The target is the LipoLpqJ domain protein from Mycobacteriaceae.

Target sequence: MEESPNMNVTSKLLSPDSHGQVYISTATIFRAMVTPEFIGCEADFTCAPTEDGYRATGVRADPDGSLTWIWGNLGHLPVIKLEEGVYNALDWDIVVVANGGLRVTNRATGKAFVVDADRVEAA

Starting antibody Fv, numbered sequentially along each chain: VH: QVQLVQSGAEVKKPGASVKVSCKASGYNMTIYQHHWVRQAPGQGLEWMGYIFAQLEFRKYNEKFRGKATMTSDTSASTAYMELSSLRSDDTAVYYCARDSFQGNSLDYWGQGTTVTVSS VL: DIVMTQSPSTLSASVGDRVTITCKASQDIGDDLAWYQQKPGKAPKLLISDATILQSGVPSRFSGSGSGTEFTLTISSLQPDDFATYFCQQYYDFVFTFGQGTKLEIK

Predicted complex (target, then binder):
Amino acid sequence: MEESPNMNVTSKLLSPDSHGQVYISTATIFRAMVTPEFIGCEADFTCAPTEDGYRATGVRADPDGSLTWIWGNLGHLPVIKLEEGVYNALDWDIVVVANGGLRVTNRATGKAFVVDADRVEAA
Amino acid sequence: QVQLVQSGAEVKKPGASVKVSCKASGYNMTIYQHHWVRQAPGQGLEWMGYIFAQLEFRKYNEKFRGKATMTSDTSASTAYMELSSLRSDDTAVYYCARDSFQGNSLDYWGQGTTVTVSS
Amino acid sequence: DIVMTQSPSTLSASVGDRVTITCKASQDIGDDLAWYQQKPGKAPKLLISDATILQSGVPSRFSGSGSGTEFTLTISSLQPDDFATYFCQQYYDFVFTFGQGTKLEIK
Repeated sequence: MEESPNMNVTSKLLSPDSHGQVYISTATIFRAMVTPEFIGCEADFTCAPTEDGYRATGVRADPDGSLTWIWGNLGHLPVIKLEEGVYNALDWDIVVVANGGLRVTNRATGKAFVVDADRVEAA
Repeated sequence: QVQLVQSGAEVKKPGASVKVSCKASGYNMTIYQHHWVRQAPGQGLEWMGYIFAQLEFRKYNEKFRGKATMTSDTSASTAYMELSSLRSDDTAVYYCARDSFQGNSLDYWGQGTTVTVSS
Repeated sequence: DIVMTQSPSTLSASVGDRVTITCKASQDIGDDLAWYQQKPGKAPKLLISDATILQSGVPSRFSGSGSGTEFTLTISSLQPDDFATYFCQQYYDFVFTFGQGTKLEIK
């Protein structure tokens, strides 16, 4: 598919807090924590595995391309609610799609991930 | 049987440090957050922070940043909290507790570790 | 930080009484509130999560209600085992905070 000149919309920079982290939410992602070492996303994932009778509540994506399921609740974080658009946070490019799912890419490694309620995978 | 067993009471002089341990059994501690809560003599409960081993993430109450250091050793199923530069007003019972996954309520607690700082 | 204010600070009651302990948040916290019971020399015990959800093994005489800024813990018929200090806790904000406690004493 050939990209049009308008496919490269200007991304919005999300500034980290005093501890070097960015917190976001979307229509689908309850809370996400963005750090240089990973993105951790909490949502109601339909394919989530179970441990100790609890479904996993989140997923961790690393710059090396690995995905790991997360259990537990990060608690309140000072999230910035994101609408559909293109964003940059630390070493991550983040696309929020219309339903609130994420397409994330680590700038240093080029590894990419799809994080939607019904689809969590390396791209 | 979920259980949290903490290390024994400590008596320290001002300026010293102390490391309290919290041994978890009966569950996979790596997928749970472990919180630290202090209670000074005759006082209420004060949340200090948690450690989340899966993410290697620590969330601190800012009042304790620099005072408390939370770590874990998942191979030993043990969470730790170190208090540095102890002062007399650090005298308290220190509890570890497990996050319940319901909000961030704390469903299982250790028995508490009394830290006494006296000159 | 969100301030959690409990009332009363001390409550004297007799076995069989219906007692109500209140917890007021300094801002709207939705349902992000837990109740704990603590006896002298012991760790707190979780009674209620998310304002209203009774924990496994907690007697049905305990109930929680409220949302937003005002919450109540009710013991419908006080038993001897219920004389203790009760704390609320919010987990809405980044920093979690407890109420100052309500000591429930035998009359």

All structures and binding effects described here are predicted by computation, and none has been measured in the laboratory.

The first design tries heavy Phe52→Tyr, and predicted binding to the target drops sharply. In the starting antibody, this CDR-H2 phenylalanine rests against target Ile70 and Leu74. Tyrosine keeps the ring but adds a hydroxyl, which may be hard to accommodate beside these nonpolar side chains. The variant has no reliable bound structure to confirm this, and the starting antibody is kept.

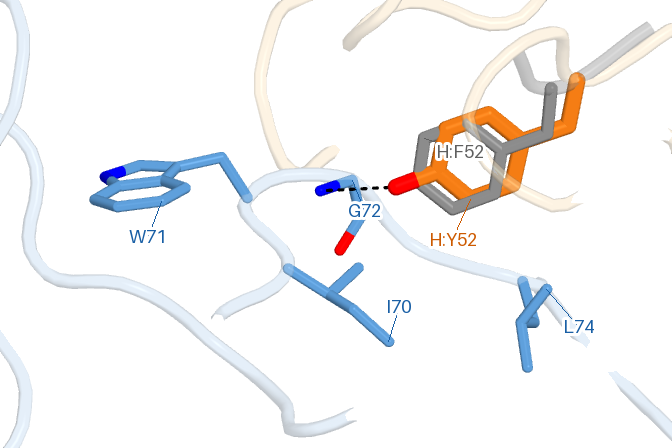
Heavy Phe52→Tyr is shown with the old side chain in gray, the new one in orange, and target Ile70, Trp71, Gly72 and Leu74 in blue. The close-ups each come from a single predicted structure, whose polar contacts are dashed; the text goes by what most predictions agree on, which may be fewer bonds.

Introducing heavy Gln54→Ser and heavy Phe101→Tyr together greatly lowers predicted affinity. Heavy Gln54, in CDR-H2, hydrogen-bonds to the backbone of target Trp69 and Trp71, lies against target Ile70, and bonds through its own backbone to target Arg60. Heavy Phe101, in CDR-H3, sits against target Tyr54, Trp71 and Gly72. One replacement shortens a polar side chain and the other adds a hydroxyl to a ring, but the variant cannot be placed with confidence, and this design alone cannot separate their effects.

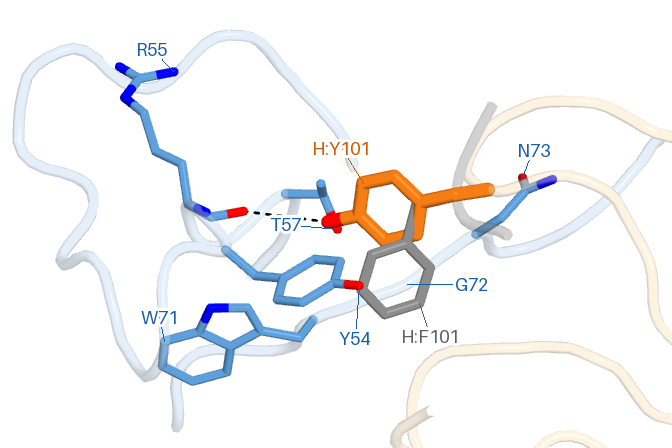
Heavy Phe101→Tyr is shown among target Tyr54, Arg55, Thr57, Trp71, Gly72 and Asn73.

Compared with the best design so far, still the starting antibody, the binder carrying light Asp93→Glu shows a large loss of computed affinity. The CDR-L3 aspartate only grazes target His76. Glutamate, with the same charge and an extra methylene, reaches far enough to pack against it, but neighbouring light Phe94 loses its contact with target Pro78. The new contact may be a poor exchange for that nonpolar packing, although so small a change does not fully explain so large a loss.

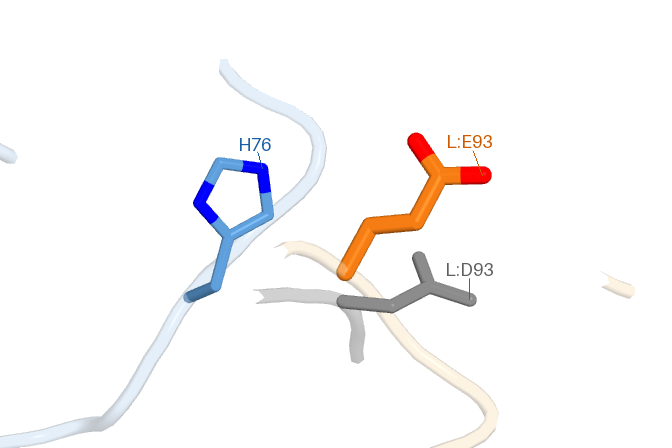
Light Asp93→Glu is shown beside target His76.

Modelled engagement of the target wanes markedly with heavy Lys59→Gly and heavy Asn104→Ile. Both original residues hydrogen-bond to the target backbone, the CDR-H2 lysine at His76 and the CDR-H3 asparagine at Asn73. Neither glycine nor isoleucine has a side chain capable of such a bond, which plausibly contributes. No dependable complex emerges, and either replacement could be responsible.

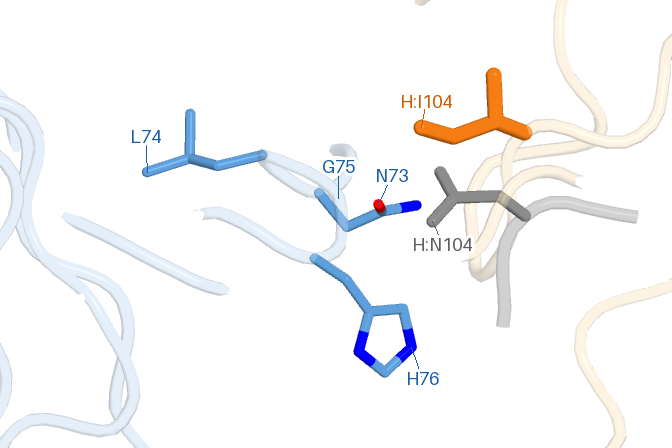
Heavy Asn104→Ile appears alongside target Asn73, Leu74, Gly75 and His76.

When heavy Gln54→Ser is tried alone, predicted binding falls steeply, and the antibody's position on the target becomes uncertain. Serine is probably too short to reach the backbone of target Trp69 and Trp71 or to cover target Ile70 as glutamine does. This replacement is thus sufficient to produce a loss like that of the earlier pair containing it.

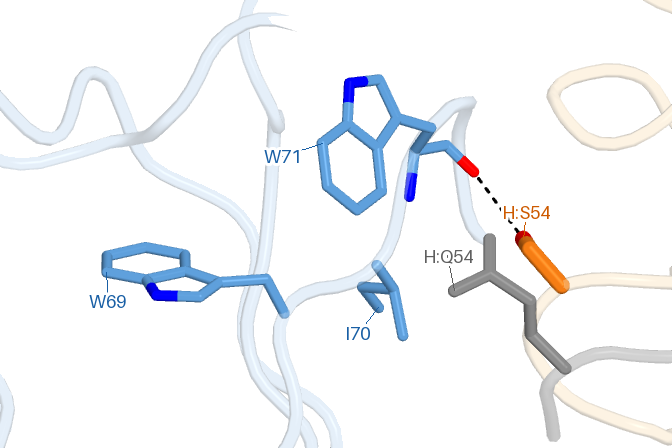
Heavy Gln54→Ser is shown near target Trp69, Ile70 and Trp71.

Putting heavy Phe52→Met into the starting antibody lowers its expected affinity considerably and leaves no well-defined binding mode. Methionine preserves nonpolar character next to target Ile70 and Leu74, but exchanges a rigid, flat ring for a flexible chain. Together with the tyrosine result, this suggests that the site is sensitive to shape as well as hydrophobicity.

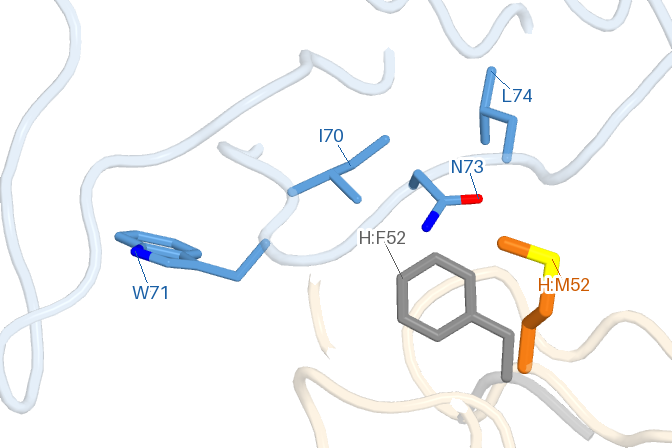
Heavy Phe52→Met is drawn with target Ile70, Trp71, Asn73 and Leu74.

Relative to the best design so far, the binder with heavy Ser100→Gly and heavy Asn104→Ser shows a large loss of predicted affinity. Heavy Ser100 only brushes target Tyr54, whereas heavy Asn104 bonds to the backbone of target Asn73. Glycine may loosen CDR-H3, and the shorter serine may fall short of that backbone, but there is no trustworthy complex in which to check either idea.

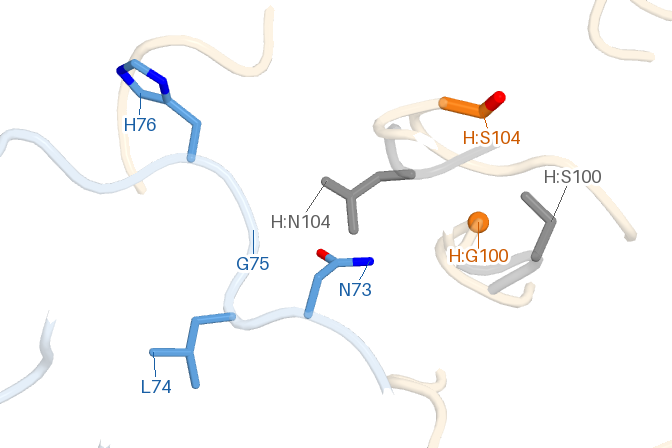
Heavy Asn104→Ser and heavy Ser100→Gly are shown with target Asn73, Leu74, Gly75 and His76.

Computed engagement of the target by the heavy Ile31→Thr variant weakens greatly. The CDR-H1 isoleucine packs against target Glu51 and Trp71. Threonine is smaller and more polar, so it may cover less of the tryptophan while offering no charge to complement the glutamate. Its actual contacts cannot be assigned reliably.

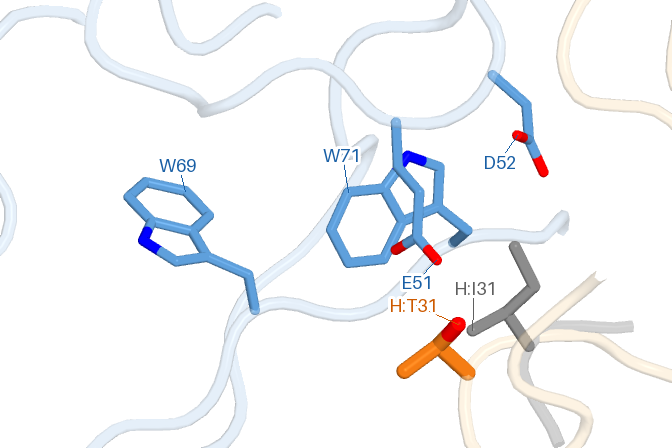
Heavy Ile31→Thr appears with target Glu51, Asp52, Trp69 and Trp71.

The next design tries heavy Tyr27→Asn with heavy Leu55→Asn, and modelled binding drops far below that of the starting antibody. The CDR-H1 tyrosine makes only glancing contact with target Asp52, while the CDR-H2 leucine lies on Phe38 and Ile70 in the target's strands. An amide would be expected to suit that hydrophobic patch poorly, though removing the tyrosine could also disturb its own loop. The bound arrangement is unresolved.

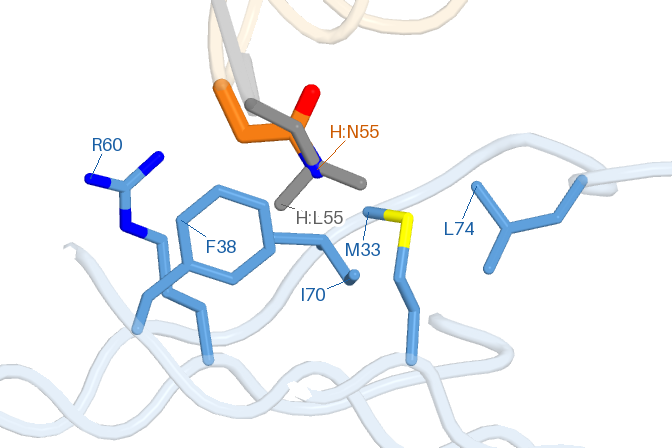
Heavy Leu55→Asn is shown amid target Met33, Phe38, Arg60, Ile70 and Leu74.

Introducing heavy Tyr32→Asn strongly reduces predicted affinity, and no convincing complex is obtained. This CDR-H1 tyrosine merely skims target Asp52 and Tyr54, so its direct contacts do not explain the result. The ring may instead help support the surrounding loops.

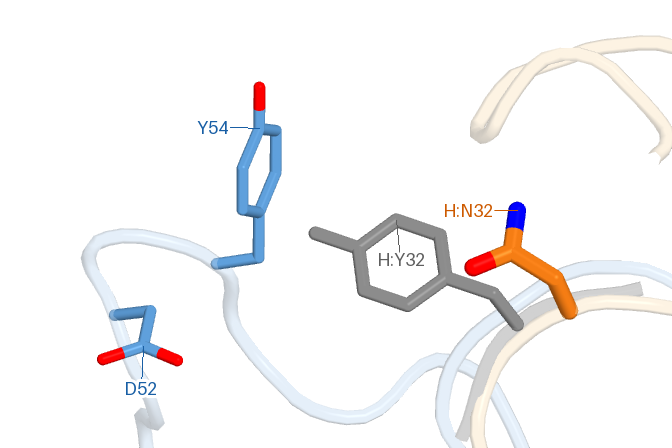
Heavy Tyr32→Asn is shown next to target Asp52 and Tyr54.

Against the best design so far, the binder carrying heavy Gln54→Leu and heavy Phe101→Asn shows a severe loss of computed affinity. Leucine cannot reproduce glutamine's side-chain hydrogen bonds to the target backbone, and asparagine lacks the broad ring that meets target Tyr54 and Trp71. Either change could account for the loss, and the variant's placement is too doubtful to distinguish them.

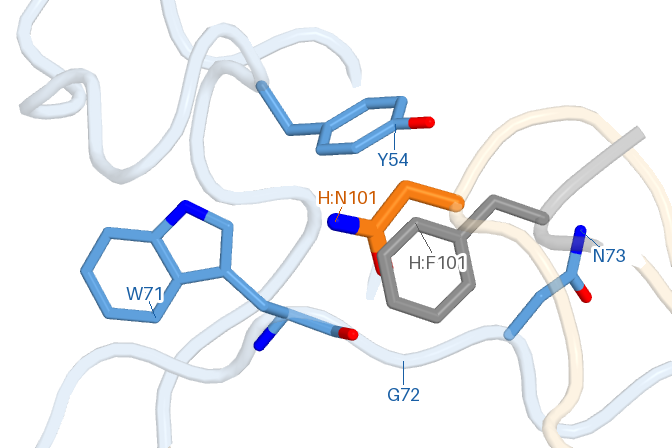
Heavy Phe101→Asn is drawn with target Tyr54, Trp71, Gly72 and Asn73.

Predicted engagement fades sharply with heavy Phe52→Arg and light Asp93→Thr, leaving no credible bound structure. Arginine brings a charge to the position facing target Ile70 and Leu74, while threonine removes one near target His76. The loss is consistent with a preference for phenylalanine at heavy position 52, although the light-chain replacement may contribute. The starting antibody remains the best design so far.

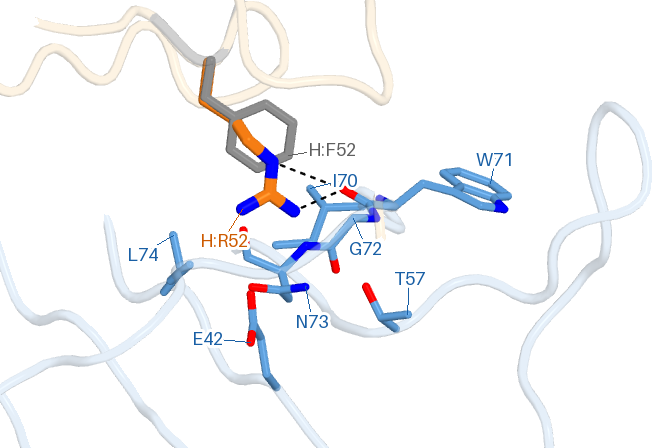
Heavy Phe52→Arg is shown with target residues including Glu42, Thr57, Ile70 and Leu74.

When heavy Phe101→Tyr is tried alone, predicted binding rises. The ring keeps its packing against target Tyr54, Trp71 and Gly72 and now also reaches target Thr57. The tyrosine hydrogen-bonds to the backbone of target Arg55 and Gly72, and its own backbone bonds to target Asn73. Elsewhere, heavy Tyr32 gains a hydrogen bond to target Tyr54, while heavy Phe52 loses contact with target Leu74. The added hydroxyl probably helps because it finds polar partners without sacrificing the ring's packing. The earlier loss in combination with heavy Gln54→Ser therefore points to the serine. Heavy Tyr101 is carried forward.

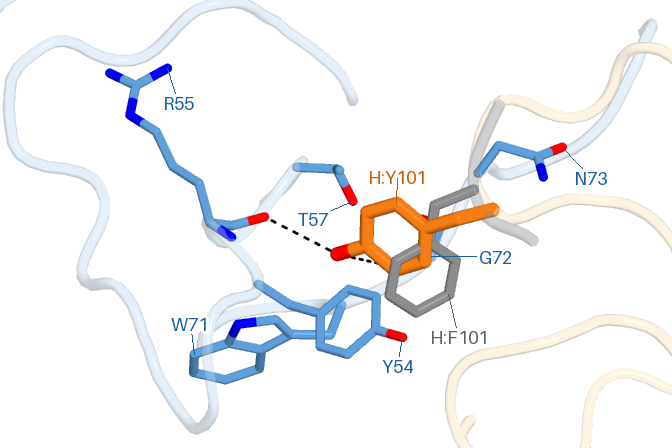
Heavy Phe101→Tyr appears with target Tyr54, Arg55, Thr57, Trp71, Gly72 and Asn73.

Introducing heavy Ile31→Arg and heavy Gln102→Lys into that design raises its predicted affinity further. The isoleucine, which by now lies against target Tyr54 and Trp71, gives way to an arginine that keeps this packing, extends it to target Asp52, and forms salt bridges with target Glu51 and Asp52. Arginine appears well suited here, with a long stem for the aromatic surface and a positive tip for the acidic loop. The CDR-H3 lysine, like the glutamine before it, hardly meets target Asn73. Heavy Gln54 also gains packing against target Trp71, and light Phe96 against target His76. The contacts suggest a role for the arginine, but neither replacement is tested alone, and both are carried forward.

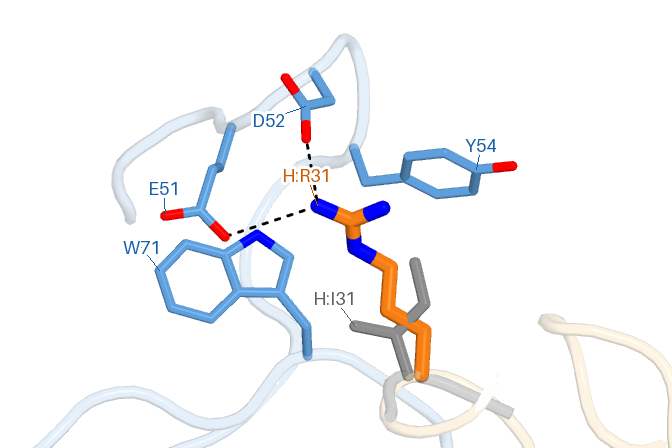
Heavy Ile31→Arg is shown with target Glu51, Asp52, Tyr54 and Trp71.

Compared with this new best design so far, the binder carrying heavy Tyr32→Trp and heavy Phe57→His shows a large loss of modelled affinity. Tryptophan packs against target Tyr54 but gives up the tyrosine's hydrogen bond to it. In CDR-H2, the smaller, more polar histidine retains phenylalanine's contact with target Met33 but not with target Gln21. The neighbours shift as well. Heavy Arg31 trades packing on target Tyr54 for a backbone-to-backbone bond with target Gly72, heavy Gln54 bonds to target Arg60 and Trp69 instead of Trp71, and heavy Tyr50 loses its bond to the backbone of target Leu74. The new contacts apparently fail to compensate, and neither replacement is kept.

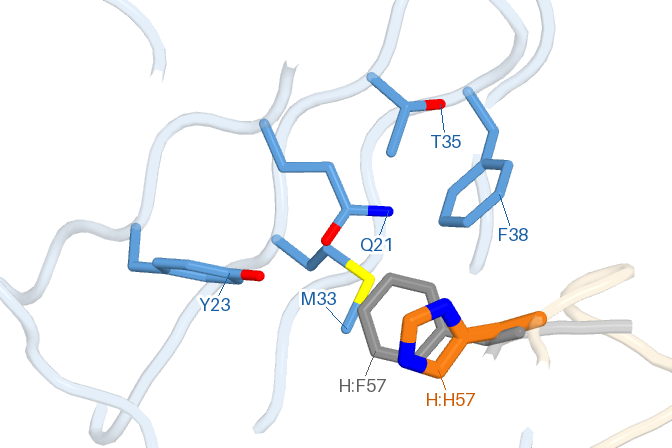
Heavy Phe57→His is drawn with target Gln21, Tyr23, Met33, Thr35 and Phe38.

Computed engagement wanes greatly in the variant with heavy Gly103→Leu and light Tyr91→Leu. Both positions keep their backbone hydrogen bonds to target His76. The CDR-H3 leucine adds packing against target Asn73 and Gly75, but the CDR-L3 leucine loses the tyrosine's packing against target His76. Heavy Tyr50 also loses its bond to target Leu74, and heavy Gln54 and Arg65 no longer pack against target Trp71 and His19, respectively. Added bulk in place of glycine, loss of the ring, or both may shift how the antibody sits. The pair is discarded.

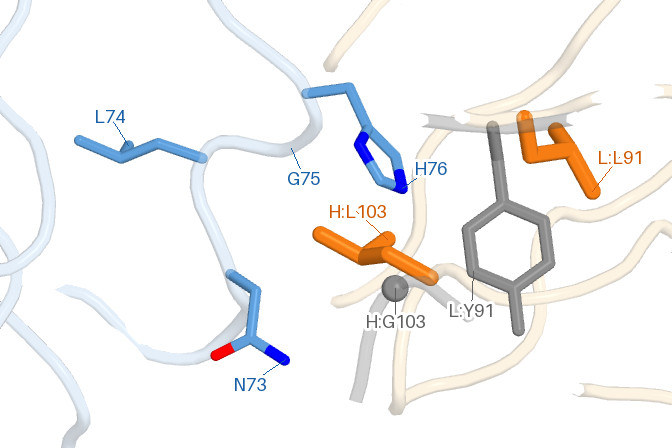
Heavy Gly103→Leu and light Tyr91→Leu are shown with target Asn73, Leu74, Gly75 and His76.

With heavy Leu55→Glu and heavy Tyr101→Gln tried together, predicted binding drops steeply. Glutamate places a charge where leucine covers target Phe38 and Ile70. Glutamine can form hydrogen bonds, but lacks the ring that tyrosine lays against target Tyr54 and Trp71. Both plausibly weaken nonpolar packing, although their separate effects are unknown and the complex cannot be modelled with confidence.

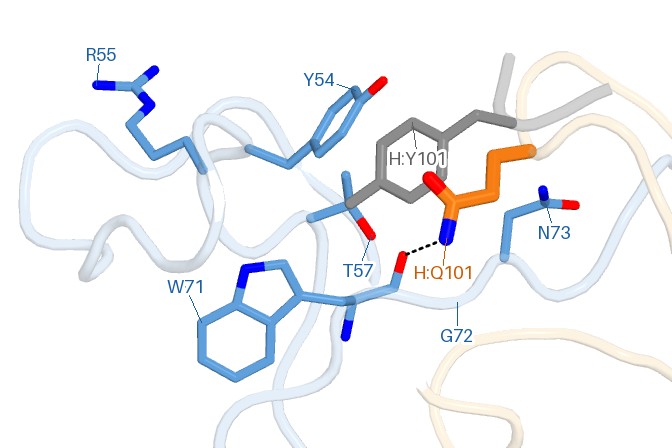
Heavy Tyr101→Gln is shown among target Tyr54, Arg55, Thr57, Trp71, Gly72 and Asn73.

The best design overall carries heavy Ile31→Arg, heavy Phe101→Tyr and heavy Gln102→Lys, with the light chain unchanged. It is predicted to bind far better than the starting antibody, with moderate confidence in the modelled interface.

Final sequence: VH: QVQLVQSGAEVKKPGASVKVSCKASGYNMTRYQHHWVRQAPGQGLEWMGYIFAQLEFRKYNEKFRGKATMTSDTSASTAYMELSSLRSDDTAVYYCARDSYKGNSLDYWGQGTTVTVSS VL: DIVMTQSPSTLSASVGDRVTITCKASQDIGDDLAWYQQKPGKAPKLLISDATILQSGVPSRFSGSGSGTEFTLTISSLQPDDFATYFCQQYYDFVFTFGQGTKLEIK

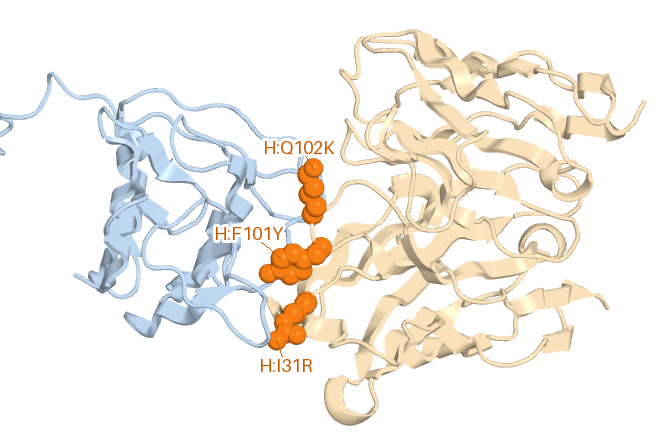
The whole final complex is shown with the target in pale blue, the antibody in pale orange, and the side chains that differ from the start as orange spheres.

The predictions favor a binder that combines nonpolar packing with hydrogen bonds to the target's backbone, especially along target Ile70 to His76. Heavy position 101 does best with tyrosine, which supplies both. At heavy position 31, a long, positive side chain appears to suit target Glu51 and Asp52 and the adjacent rings, although arginine is tested only alongside heavy Lys102. In CDR-H2, the preferred residues are phenylalanine at heavy position 52, glutamine with its polar reach at 54 and, on evidence from paired replacements, leucine at 55 over target Phe38 and Ile70. Heavy Tyr32 and light Asp93 are worth retaining, as, less certainly, are heavy Phe57, Lys59, Gly103 and Asn104 and light Tyr91. In the final complex, heavy Lys59 forms a salt bridge with target Asp17, while light Tyr91, Phe94 and Phe96 provide aromatic cover around target His76 and Pro78.

The predictions disfavor polar or charged groups over the hydrophobic patch around target Ile70, shorter side chains where the target backbone must be reached, and the removal of aromatic rings at the interface. They also weigh against adding bulk for a local contact when established contacts are lost elsewhere.